Editing a minibinder for a Methylosinus plasmid stabilization protein

The target, a plasmid stabilization protein from Methylosinus: MARLVVTKLAEADLAGILAGVASEAGVGTAEKYCARFESFFDRLSVYPESYPTRPSLGSHIRVGVVFPYLVIYRHDAAEDMIGVLRILHGRRDITRDLLRA

The starting binder: METEEERLDKAARERIERLKEELKSNPRLASVFAPAIAEAEKANSPKARFEAVAAVALQARLLQRFDRSDFDLER

The predicted pose of the binder on its target:
Amino acid sequence: MARLVVTKLAEADLAGILAGVASEAGVGTAEKYCARFESFFDRLSVYPESYPTRPSLGSHIRVGVVFPYLVIYRHDAAEDMIGVLRILHGRRDITRDLLRA
Amino acid sequence: METEEERLDKAARERIERLKEELKSNPRLASVFAPAIAEAEKANSPKARFEAVAAVALQARLLQRFDRSDFDLER
């Protein structure tokens, strides 16, 4: 199973999503999203390359989905590592600048 | 009889204590979440505090899947 790591930006993205959902839709809904993210990451660690690359964002960048959010990550096969770079709402324009901020 | 606000305050405090206990076995994750817990405790109503604490606890549960050593590289 691949080792999961997260950037500070992706950590902040998750915090904002869970806090926002809890405030706007209730703690029960936030728990449902948390469970969906847990299942997503559990599957991703077993199948790191199950989502397509997005070359416009950079080499080795892949985009997974936990609707309506996009999980932007890279897989380092040599290190057997998954780096989660950002988790963003799918309606946003995703650019290289969002990955580097 | 407890008011709804007193019930929410009690639930938030109990969730914080449970989270702190769960994180004792993962000191690096505990240090990452200490500021988030403190910020959640500052919410300006019992309902907002309960929601903020719940969100922090859910994120902590989720982040247990991640290798903690790379958090240190970001700091």
């Amino acid at each position: 199973m691949a080792r999961l790591v997260v950037t500070k930006l992706a950590e902040a993205d998750l915090a904002g999503i869970l806090a926002g959902v809890a405030s706007e839709a209730g703690v029960g809904t936030a728990e449902k999203y948390c469970a969906r993210f847990e299942s997503f990451f559990d599957r991703l660690s077993v199948y790191p390359e199950s989502y397509p690359t997005r070359p416009s964002l950079g080499s080795h960048i892949r985009v997974g989905v936990v609707f309506p959010y996009l999980v932007i990550y890279r897989h380092d096969a040599a290190e057997d590592m998954i780096g989660v770079l950002r988790i963003l709402h799918g309606r946003r324009d995703i650019t290289r600048d969002l990955l580097r901020a | 009889m407890e008011t709804e606000e007193e019930r929410l305050d009690k639930a938030a405090r109990e969730r914080i204590e449970r989270l702190k206990e769960e994180l004792k076995s993962n000191p690096r994750l505990a240090s990452v979440f200490a500021p988030a817990i403190a910020e959640a405790e500052k919410a300006n109503s019992p309902k907002a505090r309960f929601e903020a604490v719940a969100a922090v606890a859910l994120q902590a549960r989720l982040l247990q899947r991640f290798d903690r050593s790379d958090f240190d590289l970001e700091r």

The binder's third helix lies across a helical face of the target, where nonpolar L18, V27 and C34 are flanked by acidic E11 and E38. The loop that follows meets the target strand running from R3 to V6. Below, edited residues are the binder's, and the residues they touch are the target's. Every structure and outcome here is computed, not measured.

Trial 1 makes A55V, L58I and R65H in the third helix. A55 touches L18 and A19, L58 touches A30, E31 and C34, and R65 pairs with E38 and D42. What is the net effect on predicted binding?

Prediction: a net gain, and this becomes the running best. V55 keeps A19, I58 adds L18, and H65 hydrogen-bonds to E38, while binder R28 gains a salt bridge to target E11. The branched side chains may fit this nonpolar face better, though no edit is isolated.

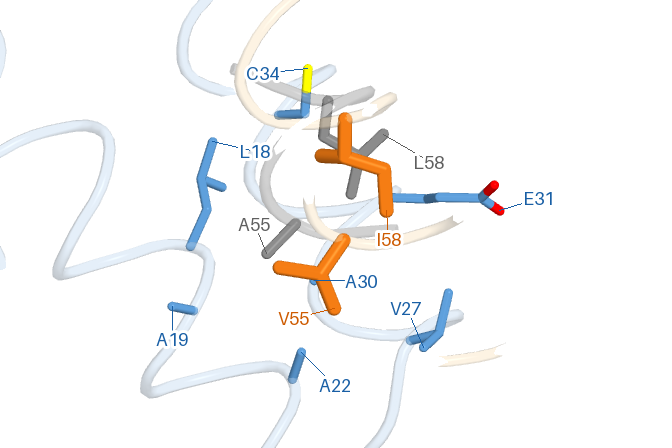
L58I and A55V near target L18, A19 and C34, with old side chains gray, new ones orange and target residues blue. These views use one predicted model apiece and draw its polar contacts as dashes; the text follows the consensus of the predictions, so the two can differ.

Trial 2 makes E51Y and E74D. E51 now rests on V27, and E74 grazes R100. Does the pair raise predicted affinity?

Prediction: no, it reduces affinity. Y51 adds A22 and a hydrogen bond to the S23 backbone, while D74 has no lasting contact. These changes do not readily explain the loss.

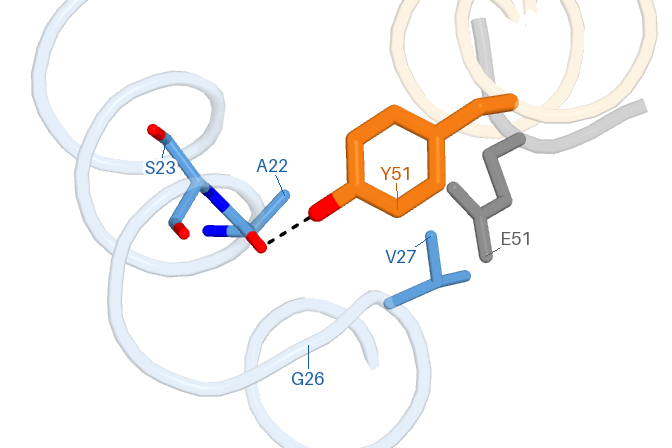
E51Y near target A22, S23 and V27.

Trial 3 makes V32F and E51H. V32, in the second helix, only brushes E11, and E51 lies against V27. Is this a weaker or stronger partner in the model?

Prediction: stronger, it appears, and both edits are carried forward. F32 packs against E11 and A15, and H51 moves to A22. The larger ring probably covers surface that valine cannot reach, though histidine may contribute.

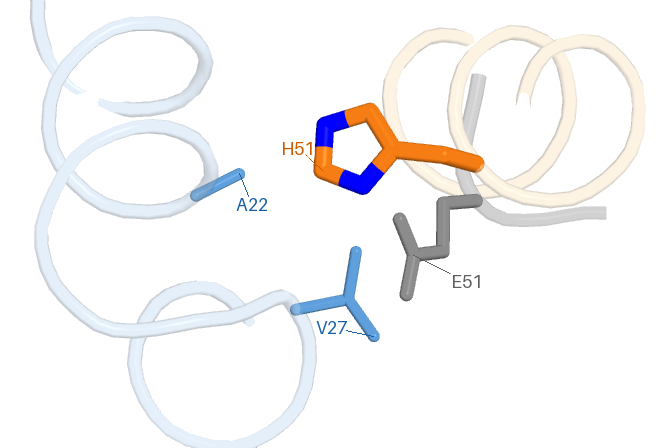
E51H near target A22 and V27.

Trial 4 makes S31E, F66L and S69L. S31 has no lasting contact, loop residue F66 sits against L4, V6, L14 and F41, and S69 skims V5 through K8. Would you expect a stronger or weaker binder?

Prediction: neither, so the running best stands. The binder shifts, and E31 stays free. L66 keeps V6 and F41, while L69 reaches F41 and takes over binder D67's backbone bond to target L4, perhaps compensating for the missing ring.

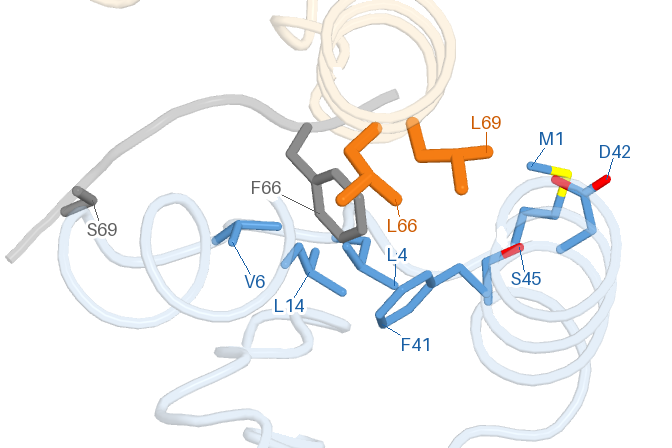
F66L and S69L near target L4, V6 and F41.

Trial 5 makes L63V, F71E and E74Q. L63 touches E11 and L14, F71 lies on V5, T7, R74, M81, G83 and L85, and E74 now pairs with R100. What is the net effect on modelled binding?

Prediction: a large net loss. V63 hardly reaches E11, Q74 loses the salt bridge, and E71 turns to K8. That new charge pair seems poor compensation for so much nonpolar packing.

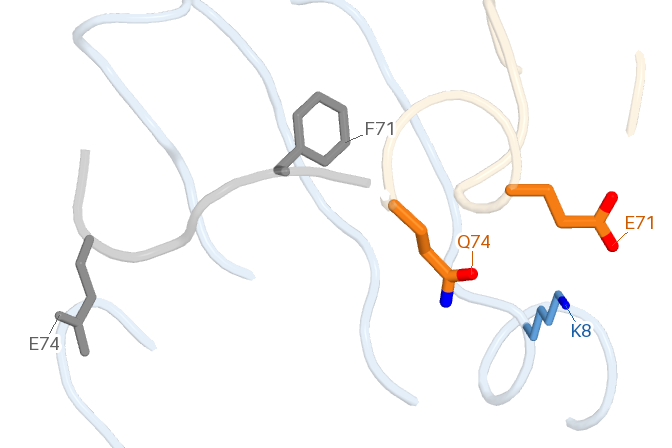
F71E and E74Q with target K8, the old binder overlaid on the new pose.

Trial 6 makes S69L and D70S in the loop. S69 skims the target strand, and D70 has no stable partner. Does predicted affinity improve?

Prediction: no, it falls. L69 again reaches L4 and F41, and S70 grazes R3 and L4. The binder shifts and its D67 loses target R3, so the new packing may come at the expense of existing contacts.

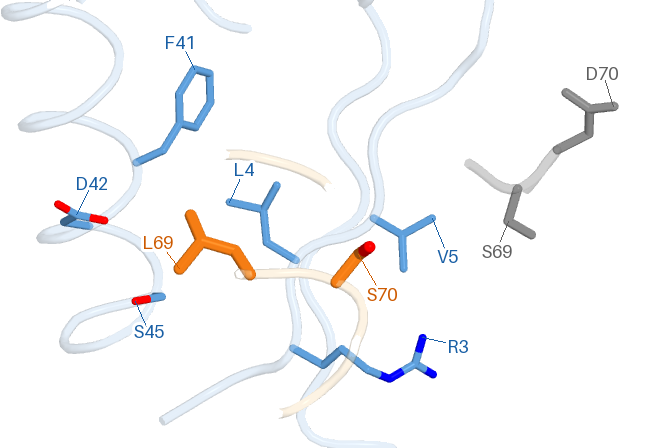
S69L and D70S near target R3, L4 and F41, the old binder overlaid on the new pose.

Trial 7 makes Q59R, R68K and E74D. Q59 hydrogen-bonds to the A15 backbone and touches L18, R68 touches V6 and K8 and pairs with E11, and E74 pairs with R100. Is the modelled partner weaker or stronger?

Prediction: much weaker, it appears. The pose changes, K68 and D74 lose their partners, and R59 pairs with target E11 as binder R28 lets go. Keeping a charge apparently does not guarantee the reach a salt bridge needs.

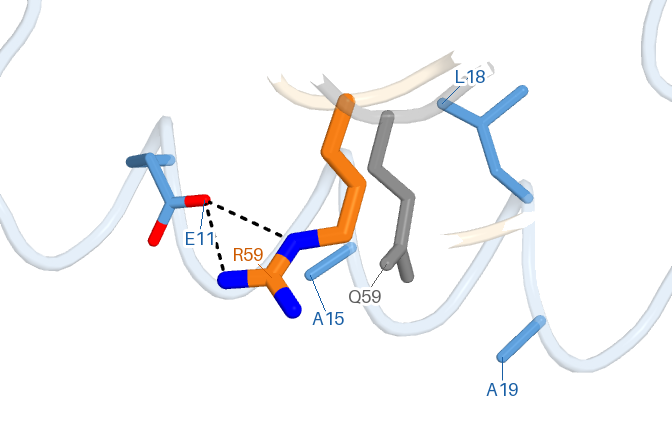
Q59R near target E11, A15 and L18.

Trial 8 makes A54I, D67E and S69H. A54 touches V27, and S69 skims the strand. D67 pairs with R3 and forms backbone hydrogen bonds to L4 and V6. Would you expect stronger or weaker binding?

Prediction: far weaker. I54 keeps V27, but the binder moves, E67 detaches, and H69 only brushes M1 and D42. Losing the strand pairing is a likely cause.

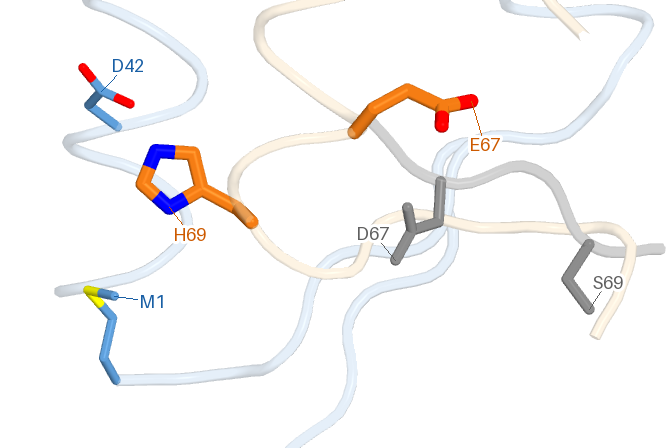
D67E and S69H near target M1 and D42, the old binder overlaid on the new pose.

Trial 9 makes I58A, F71W and L73W. I58 spans the helical face from L18 to C34, F71 covers the strands around G83, and L73 touches L85, L99 and R100. What is the net effect on predicted binding?

Prediction: essentially none, and the edits are not kept. A58 grazes L18 and C34, W71 keeps only G83, and W73 only L85. The contacts do not explain why so much lost packing is tolerated.

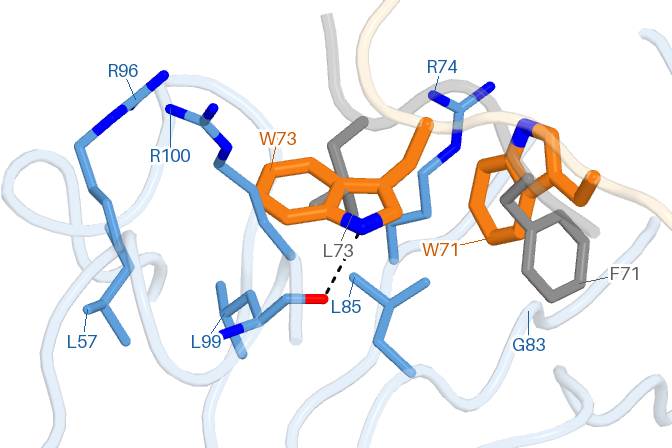
F71W and L73W near target G83, L85 and L99.

Trial 10 makes S69L, F71G and L73Q. S69 skims the strand, while F71 and L73 share the patch around L85. Is this a gain in modelled affinity?

Prediction: no, a reduction. The binder shifts and L69 finds L4 and F41, but G71 and Q73 hold nothing. Leaving the nonpolar patch uncovered probably contributes.

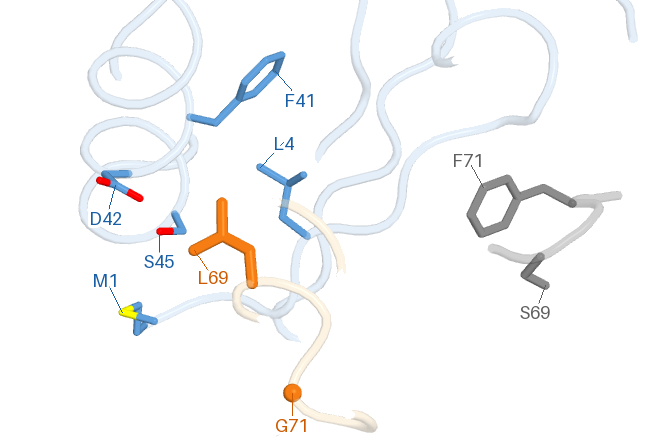
S69L and F71G with target L4 and F41, the old binder overlaid on the new pose.

Trial 11 makes D67E and D70S. D67 holds R3, L4 and V6, while D70 is free. Is the predicted partner weaker or stronger?

Prediction: much weaker, it appears. Neither new residue holds the target, and in the shifted pose binder F32 and L63 leave target E11. Glutamate's extra methylene may unsettle the loop, although D70S accompanies it.

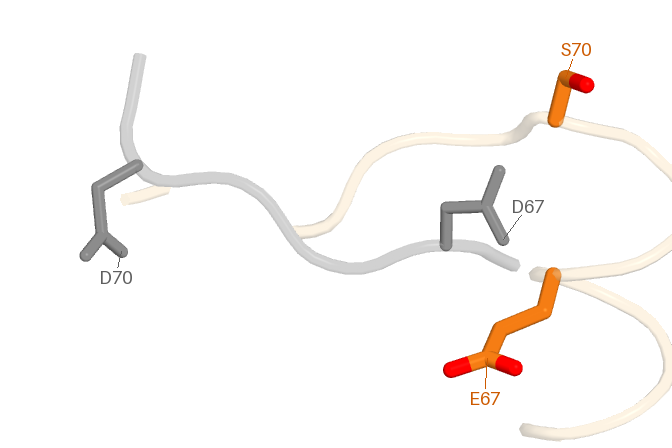
D67E and D70S, the old binder overlaid on the new pose.

Trial 12 makes N44P and L73E. N44 sits in a loop without lasting target contact, and L73 touches L85, L99 and R100. Would you expect a stronger or weaker binder?

Prediction: far weaker. Neither P44 nor E73 engages the target. A carboxylate is probably ill suited to the two target leucines, though proline could also strain the binder.

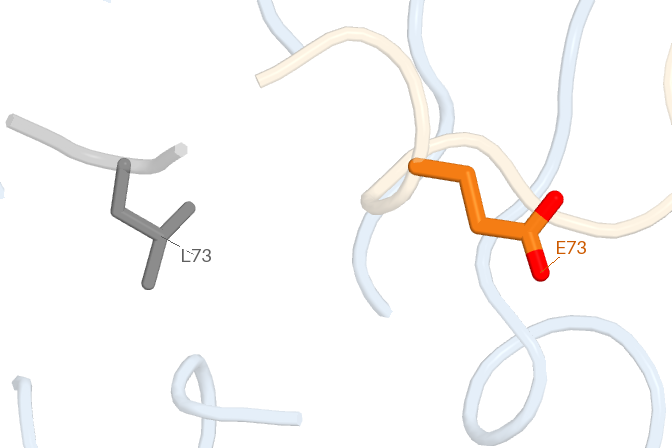
L73E, the old binder overlaid on the new pose.

Trial 13 makes A54D, H65F and F66N. A54 touches V27, H65 hydrogen-bonds to E38, and F66 sits among L4, V6, L14 and F41. What is the net effect on modelled binding?

Prediction: a large net loss. D54 keeps V27, F65 moves to F41, and N66 hydrogen-bonds to E11 and the V6 backbone. The binder shifts and its D67 loses target R3 and L4. Asparagine probably cannot replace the ring in this nonpolar cluster.

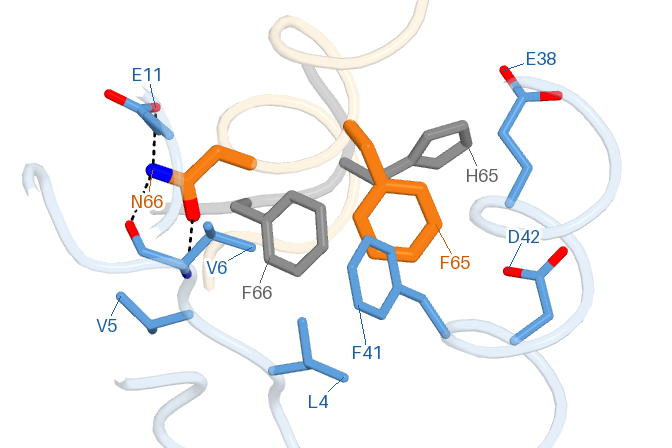
F66N and H65F near target V6, E11 and F41.

Trial 14 makes A54Q and A60V in the third helix. A54 touches V27, and A60 has no stable partner. Does predicted affinity rise?

Prediction: no, it is about unchanged, and the running best stays. Q54 still touches V27 and V60 remains free, suggesting room for some variation.

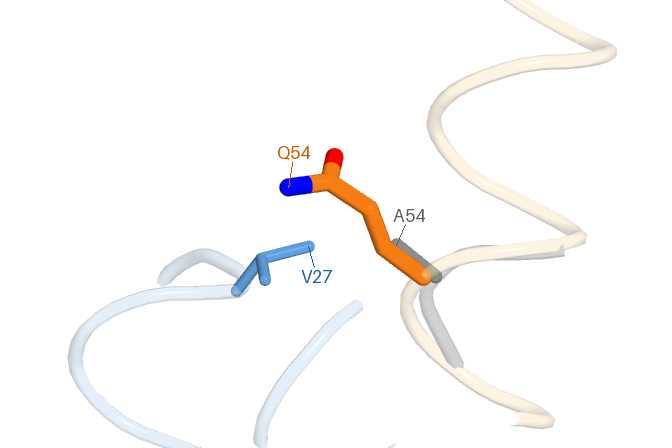
A54Q beside target V27.

Trial 15 makes F66H and D67E. F66 occupies the nonpolar cluster, and D67 holds R3, L4 and V6. Is the modelled partner weaker or stronger?

Prediction: much weaker, it appears. H66 keeps L4 and F41 but loses V6 and L14. E67 retains the R3 salt bridge and the V6 backbone bond, but not the bond to L4. The charge pair alone seems insufficient.

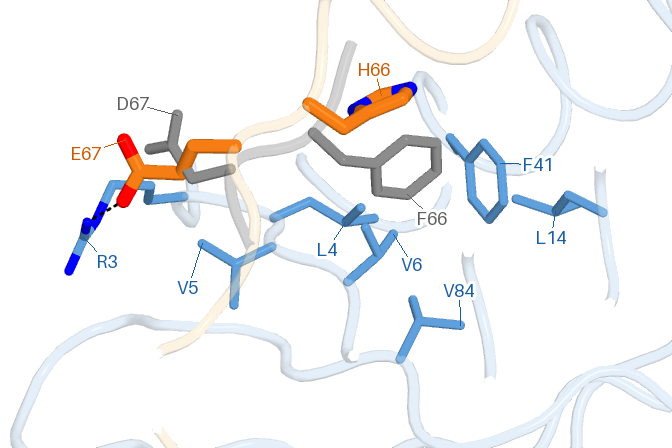
F66H and D67E near target R3, L4, V6 and F41.

Trial 16 makes F32V, F71Y and R75K. F32 touches E11 and A15, F71 covers the strands, and R75 sits near the like-charged target R74. Would you expect stronger or weaker binding?

Prediction: weaker. Y71 keeps most of the packing and adds hydrogen bonds to R74 and the V6 backbone, and K75 escapes the repulsion. V32, however, hardly reaches E11, making the lost ring a plausible cause.

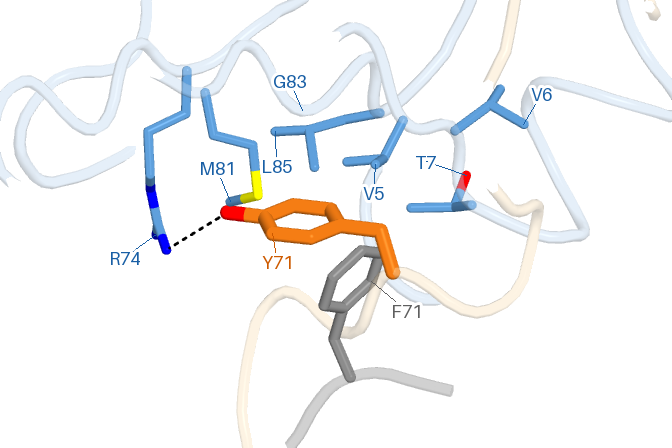
F71Y near target V6, R74 and L85, the old binder overlaid on the new pose.

Trial 17 makes R61M and L73H. R61 touches C34 and pairs with E38, and L73 lies on L85, L99 and R100. What is the net effect on predicted binding?

Prediction: a large net loss. Uncharged M61 only brushes C34 and E38, and H73 disengages. The missing salt bridge, the missing packing, or both could be responsible.

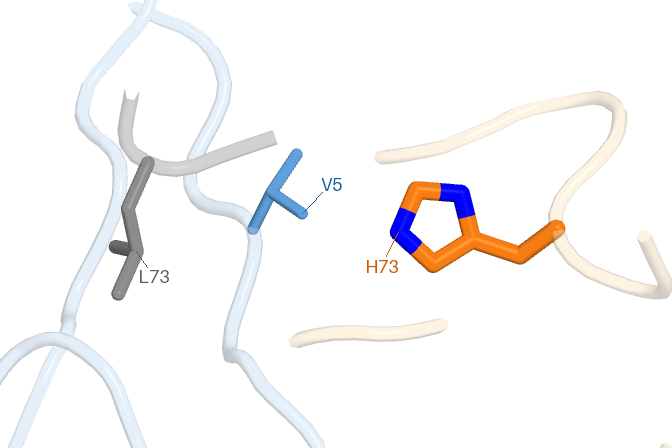
L73H with target V5, the old binder overlaid on the new pose.

Trial 18 makes R28K and F32W in the second helix. R28 pairs with E11, and F32 touches E11 and A15. Does modelled affinity improve?

Prediction: no, it drops sharply. K28 loses the salt bridge, and W32 merely grazes E11. This spot seems to need a particular shape as well as charge and bulk.

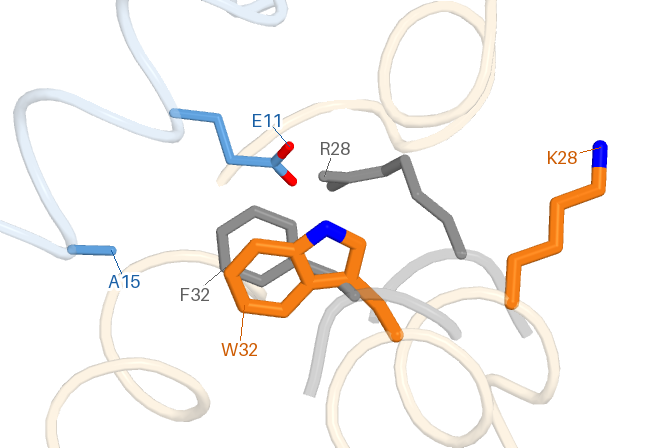
F32W and R28K near target E11 and A15.

The overall best comes from trial 3. It carries V32F, E51H, A55V, L58I and R65H, and is predicted to bind far better than the start.

Its sequence: METEEERLDKAARERIERLKEELKSNPRLASFFAPAIAEAEKANSPKARFHAVAVVAIQARLLQHFDRSDFDLER

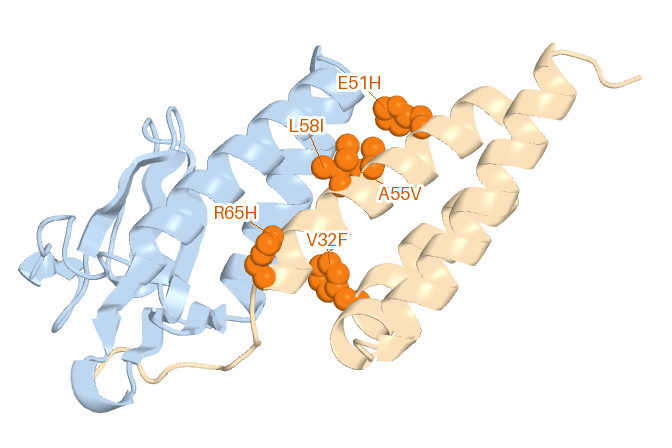
The final complex, target pale blue and binder pale orange, with side chains that differ from the start as orange spheres.

What does this target want? Because edits come in groups, each preference is an inference. On the helical face, the predictions favor nonpolar binder residues at 55, 58, 62 and 63, although alanine at 58 is tolerated in one combination. They favor phenylalanine at 32 over target E11 and A15, binder R28 and R68 paired with target E11, and binder R61 and H65 facing target E38.

In the binder's loop, they favor aspartate at 67 against the target's first strand, a hydrophobic residue at 66, an aromatic ring at 71, a large nonpolar side chain at 73, and glutamate at 74 for target R100. They disfavor polar replacements at 66 and 73, stripping the ring from 71, and swaps that keep a charge but alter its reach, especially D67E.